The target is a methyltransferase type 11 domain-containing protein.

Target sequence: MRELLLGCGKKHEKQVFAQGLGIEKEWQNVTKIDIDEDCKPDIVQDLNNIPLPFDDNTFDEVHAYEVLEHLGTQGDWKFFFDQFAEFHRVMKDGAYFCGTVPAWDSAWAWGDPGHTRIINEGTLVFLCQREYEMQVSKTSMTDYRFYWKKNFELIANKYEDEGFAFVLKCTK

Starting minibinder: MVEYRRDLATWRFFRDDDGDLVLEVTSRERRRGSGRRRRLFFFRMPVDPNLTEEEMRELVEEYEDNEFDDLFSFFR

Predicted structure:
Amino acid sequence: MRELLLGCGKKHEKQVFAQGLGIEKEWQNVTKIDIDEDCKPDIVQDLNNIPLPFDDNTFDEVHAYEVLEHLGTQGDWKFFFDQFAEFHRVMKDGAYFCGTVPAWDSAWAWGDPGHTRIINEGTLVFLCQREYEMQVSKTSMTDYRFYWKKNFELIANKYEDEGFAFVLKCTK
Amino acid sequence: MVEYRRDLATWRFFRDDDGDLVLEVTSRERRRGSGRRRRLFFFRMPVDPNLTEEEMRELVEEYEDNEFDDLFSFFR
């Protein structure tokens, strides 16, 4: 078991678990990455810089808590897909990506001057090839399949308080 | 397919194209705009393909007794 914690901050605790998926409460072998060396990560790097310093198929879990809303810019779909393609590269087949962001309708999602984009379940379905198959030409979903060739399945999401948590399954 | 329509969520057990038994849980309540927030959740996982209907019901009741924390939880 190898886990990656993106943007570890000063709190290094595991914050998302799903026992039925085998996503356990405690880290087993976590690698921590952050831009701020004062957060004492294992690797200092700006997550806006691609690629990540890891080999293909390294991690069983990738975790990002209150990080994704600070990366890229709203409307920059190319960066959104490039970044998730990089997460896909370093993840094993069947690995889980576990994230938290502010709820899209919270005052903080739009009010924090450090937030650069909004992530919700409607965003994450653009990572799923089956969603394109079901929705293109039937809903307003834009077809990005000319660019996005990878796959994540949105297998869990939850709104609670002013937060939104999700789990994606990496499929190869 | 076996479906349980409960007060807070609809629970569905079904076979996928690979023959695995899948549990899917969808909250009945939807998120509202500003003001008091309600739980809105979705969860899908494979389960033991040999579950009986009694065992399925027990699993649903156990998760509900734990307010869904054993399915999917996060801390901020």

All structures and changes in binding described here come from computation, not from experiment.

Q: Does Arg39Lys/Leu40Phe/Phe74Gln tend to improve or spoil binding to the target?

A: It is predicted to spoil it. In the starting binder, Leu40 on the fourth strand pairs its backbone with target Tyr159, which the loop residue Arg39 only grazes. Phe74, in the binder's tail, rests against target Val16, Lys158, Glu160 and Ala165. The candidate cannot be placed reliably on the target, so contacts cannot tell us which mutation is responsible. The start remains the running best.

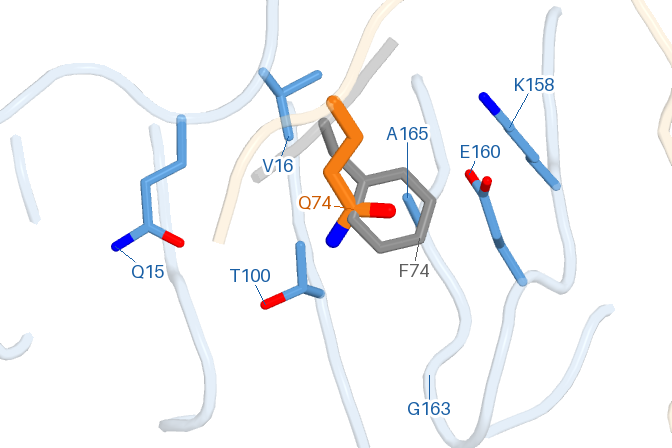
Phe74Gln near target Val16, Lys158, Glu160 and Ala165, with the old side chain gray, the new one orange and target residues blue. These views use one predicted model apiece and draw its polar contacts as dashes; the text counts only contacts that most of the models share.

Q: Could Phe43Ile give the binder a tighter hold?

A: Yes, the modelled hold is tighter. On the fourth strand, Phe43 touches target Ala18, Leu21 and Ala156. Isoleucine keeps Leu21 and Ala156 but gives up Ala18, and binder Phe75 loses contact with target Phe17. A compact, beta-branched side chain may suit both the strand and this hydrophobic patch better than a ring. Ile43 is carried forward.

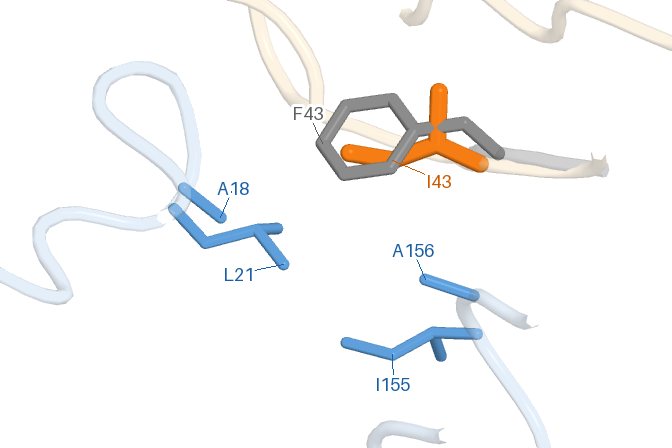
Phe43Ile beside target Ala18, Leu21, Ile155 and Ala156.

Q: Is the Arg76Asp candidate a poorer binder than the running best?

A: No, it is predicted to be about equivalent. The binder's terminal arginine forms a salt bridge with target Glu66, hydrogen-bonds to the Glu162 backbone and touches Gly163. Aspartate merely brushes target Lys11 and Gln15. Contacts at a flexible chain end may be worth less than they appear. The running best keeps Arg76.

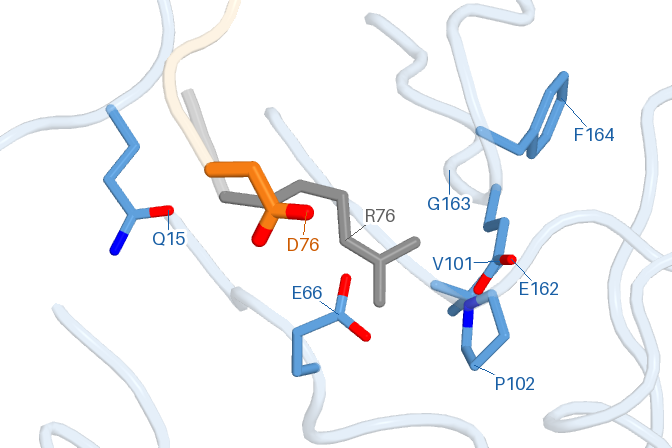
Arg76Asp with target Gln15, Glu66, Glu162 and Gly163.

Q: Is Ile43Glu/Pro46Phe/Leu71Tyr likely to help or harm binding?

A: It is expected to harm it greatly, and is dropped. Binder Pro46 on the fourth strand and Leu71 in the tail hardly reach the target, whereas Ile43 lies against target Leu21 and Ala156. Burying a charge there is a plausible cause, but the mutations come together and yield no dependable model of the complex.

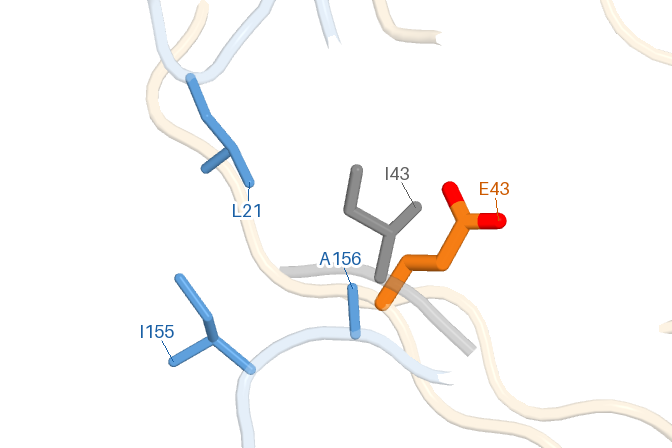
Ile43Glu, overlaid on the earlier design's pose, with target Leu21, Ile155 and Ala156.

Q: Could Val22Met/Phe75Arg strengthen the binder's grip?

A: Yes, the computed grip is stronger. Position 22, on the binder's third strand, makes no lasting target contact with either side chain. In the tail, Arg75 preserves the backbone pairing and packing with target Gln15 and adds contact with Phe17. Arginine may suit this site because its long stem can pack while its charge stays solvated. Both mutations join the running best, their separate effects unknown.

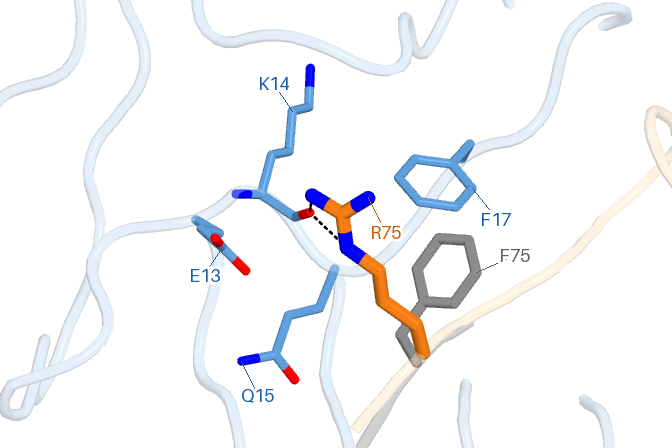
Phe75Arg alongside target Glu13, Lys14, Gln15 and Phe17.

Q: Does Arg38Trp/Phe42Met/Arg75Pro bind less well than the running best?

A: Yes, it is a poorer binder in the prediction. Tryptophan at loop position 38 loses the salt bridge to target Asp105 and most contact with Tyr159, although binder Arg39 takes over both. Met42 keeps the strand contacts of phenylalanine. Pro75, lacking an amide hydrogen, loses the backbone bond to target Gln15 and also leaves Phe17, which may loosen the tail. None is kept.

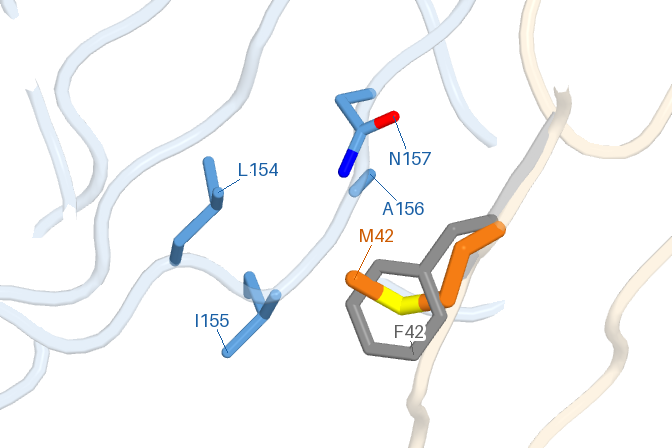
Phe42Met next to target Leu154, Ile155, Ala156 and Asn157.

Q: Would Phe41Gln/Phe74Tyr/Arg75Gln improve binding or spoil it?

A: The prediction is that it spoils it. On the binder's strand, Gln41 loses the ring's packing against target Lys158, and Leu40 no longer pairs with target Tyr159. Tyr74 keeps target Thr100, Gly163 and Ala165 but leaves Val16, Lys158 and Glu160. Gln75 retains only its backbone bond to target Gln15. Any of these losses could contribute, and the running best stands.

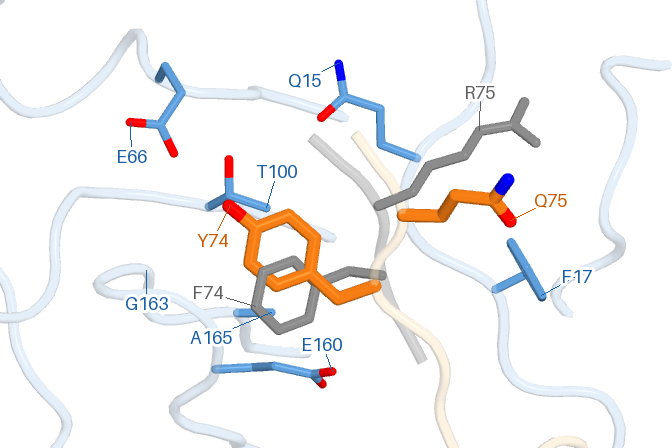
Phe74Tyr/Arg75Gln among target Gln15, Phe17, Thr100, Gly163 and Ala165.

Q: Might Ile43Phe/Phe72Leu/Arg75Val hold the target more tightly?

A: No, the modelled hold is looser. In the tail, Leu72 keeps target Ala156, Asn157 and Lys158 but loses Val16, Ala165, Phe166 and Val167. Val75 preserves arginine's contacts. Elsewhere, binder Asp69 gains a salt bridge to target Lys158 while binder Arg38 loses its own. Phe43 regains target Ala18, but it reverses an earlier gain, so we cannot simply blame Leu72. The candidate is set aside.

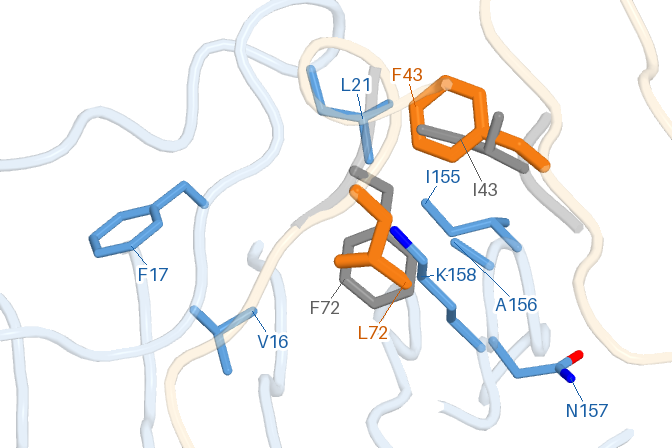
Ile43Phe/Phe72Leu with target Val16, Leu21, Ala156, Asn157 and Lys158.

Q: Is Phe72Tyr a weaker binder than the running best?

A: Yes, it is predicted to be far weaker. Binder Phe72 occupies a largely hydrophobic site including target Val16, Ala156, Ala165, Phe166 and Val167. Tyrosine loses these, lies against target Ala18, Asn157 and Lys158, and hydrogen-bonds to the Asn157 backbone. The likely reason is that the site cannot accommodate a hydroxyl. Binder Arg38 and Asp70 also lose their target contacts. The mutation is discarded.

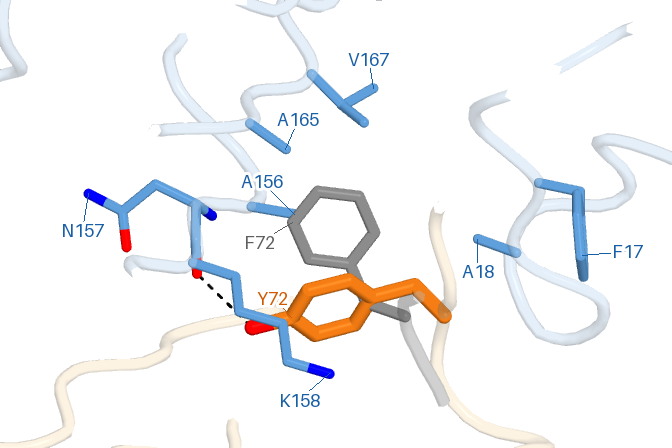
Phe72Tyr near target Ala18, Ala156, Asn157, Lys158, Ala165 and Val167.

Q: Does Leu40Ile/Phe72Leu/Phe74Val tend to help or hinder binding?

A: It helps, according to the prediction. Ile40 keeps the backbone pairing with target Tyr159 and now packs against it too. Leu72 touches target Asn157 and keeps its hydrogen bond to Lys158, while Val74 only skims the surface. Binder Asp69 gains a salt bridge to target Lys158 and Arg75 reaches target Lys25, though Asp70 loses its pairing with target Gln19. Perhaps the gains outweigh the lost aromatic packing, but no single mutation can take the credit. All three are carried forward.

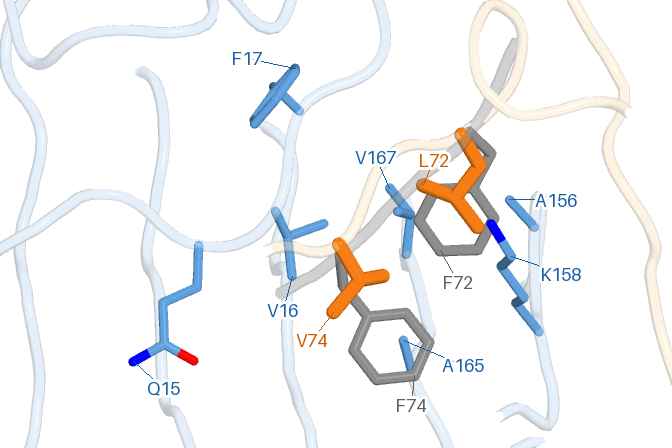
Phe72Leu/Phe74Val beside target Gln15, Val16, Lys158 and Ala165.

Q: Could Phe42Tyr/Ser73Pro/Arg76Met give a firmer hold?

A: No, the computed hold is much looser. Tyr42 still pairs with target Asn157 and touches Ile155, but loses Ala156. In the tail, Pro73 keeps serine's contacts with target Phe17, and Met76 gives up the salt bridge to target Glu66. Binder Arg38 releases target Asp105 and Tyr159, and Arg39 loses its backbone bond to Asn157. These changes do not clearly explain so large a drop. The running best is unchanged.

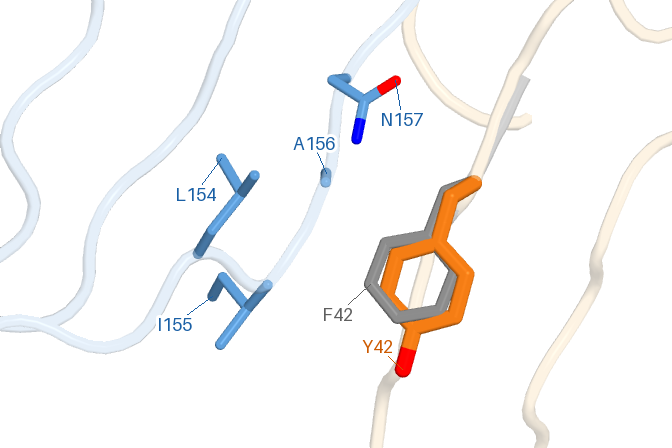
Phe42Tyr with target Leu154, Ile155, Ala156 and Asn157.

Q: Is Thr10Ile/Phe42Ser/Ser73Asn a poorer binder than the running best?

A: Yes, it is expected to be poorer. Position 10, on the binder's second strand, has no persistent target contact, and Asn73 meets target Phe17 as serine does. Ser42 keeps the backbone pairing with target Asn157 but no longer covers Ile155 and Ala156, a plausible cost. Binder Arg38 and Arg39 suffer the same losses as in the previous candidate. Nothing is kept.

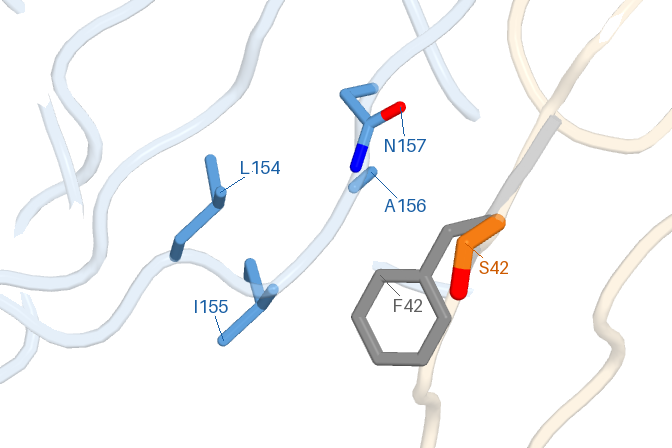
Phe42Ser beside target Leu154, Ile155, Ala156 and Asn157.

Q: Does Arg31Asp/Phe42Ser/Ser73Asn improve or spoil binding?

A: It spoils predicted binding. Binder loop position 31 makes no stable target contact before or after, Asn73 keeps target Phe17, and Ser42 again loses its hydrophobic packing. Binder Arg38 lets go too, while Arg39 and Arg44 gain salt bridges to target Glu160 and Glu153, respectively. The repeated result points to the shared Phe42Ser/Ser73Asn pair, with the contacts suggesting position 42. The running best stays.

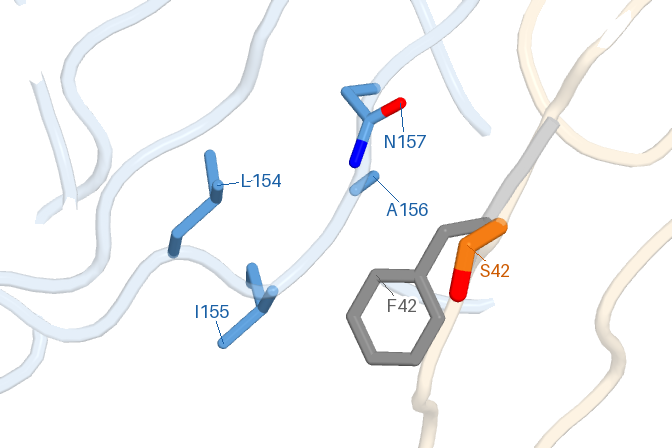
Phe42Ser against the target stretch from Leu154 to Asn157.

Q: Could Arg36His/Asp69Ser tighten the binder's grip?

A: No, the modelled grip is looser. Neither side chain at binder loop position 36 engages the target consistently. Ser69, in the tail, removes the salt bridge to target Lys158, along with a like-charge approach to Glu160. The bridge seems to be worth more than the repulsion costs, although Asp69Ser is not tested alone. Both mutations are dropped.

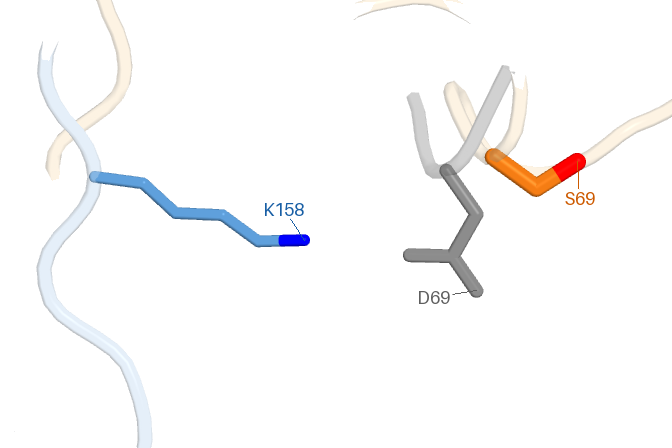
Asp69Ser near target Lys158.

Q: Does Met45Trp/Leu71Pro/Ser73Phe bind more weakly than the running best?

A: Yes, far more weakly in the prediction. On the fourth strand, Trp45 keeps target Gly20 but loses Leu21. Pro71, like leucine, scarcely meets the target, and Phe73 keeps the contacts with target Phe17. Binder Arg38 loses its partners, and Arg39 moves near the like charge of target Lys158. A bulky ring or a stiffened tail could be at fault, but the contacts do not settle it. The candidate is discarded.

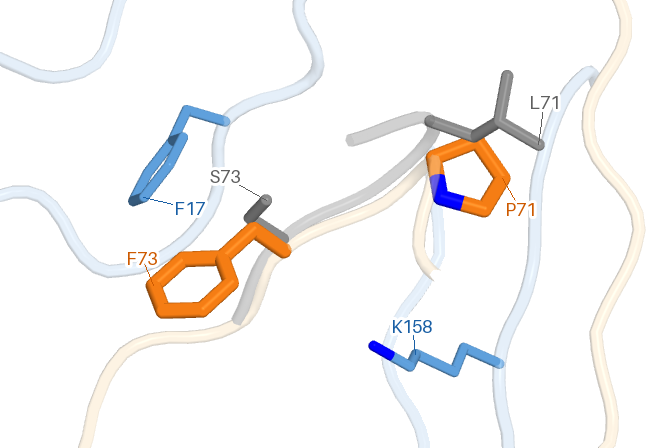
Leu71Pro/Ser73Phe with target Phe17 and Lys158.

The best design overall carries Val22Met/Leu40Ile/Phe43Ile/Phe72Leu/Phe74Val/Phe75Arg. It is predicted to bind far better than the start, with a confidently modelled interface.

Final sequence: MVEYRRDLATWRFFRDDDGDLMLEVTSRERRRGSGRRRRIFFIRMPVDPNLTEEEMRELVEEYEDNEFDDLLSVRR

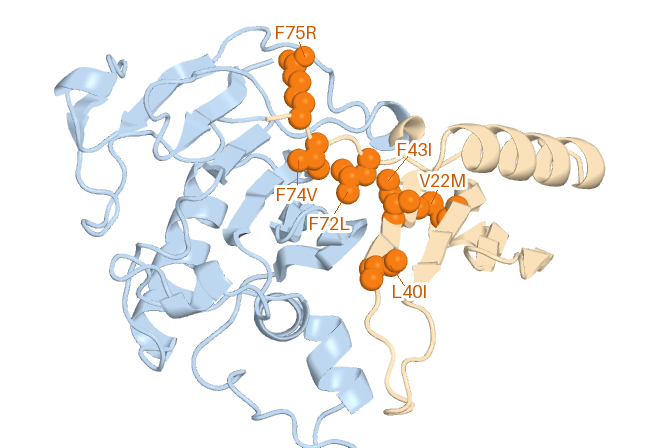
The final complex, with the target pale blue, the binder pale orange and side chains that differ from the start as orange spheres.

The predictions favor a binder strand that pairs through positions 40, 42 and 44 with target Tyr159, Asn157 and Ile155. Hydrophobic side chains dress this strand: Ile40 on target Tyr159, Phe41 on Lys158, Phe42 on Ile155 and Ala156, and Met45 on Gly20 and Leu21. The clearest individual gain is isoleucine over phenylalanine at binder position 43.

They also favor a tail whose backbone pairs through positions 73 and 75 with target Phe17 and Gln15, with arginine at 75 and nonpolar residues at 72 and 74 that need not be aromatic. Salt bridges from binder Arg38 to target Asp105 and from binder Asp69 to target Lys158 appear worth keeping, while that of Arg76 seems dispensable. The clearest thing to avoid is tyrosine at binder position 72. On the weaker evidence of combined mutations, the predictions also disfavor glutamate at 43, polar replacements at 41 and 42, and proline in the tail.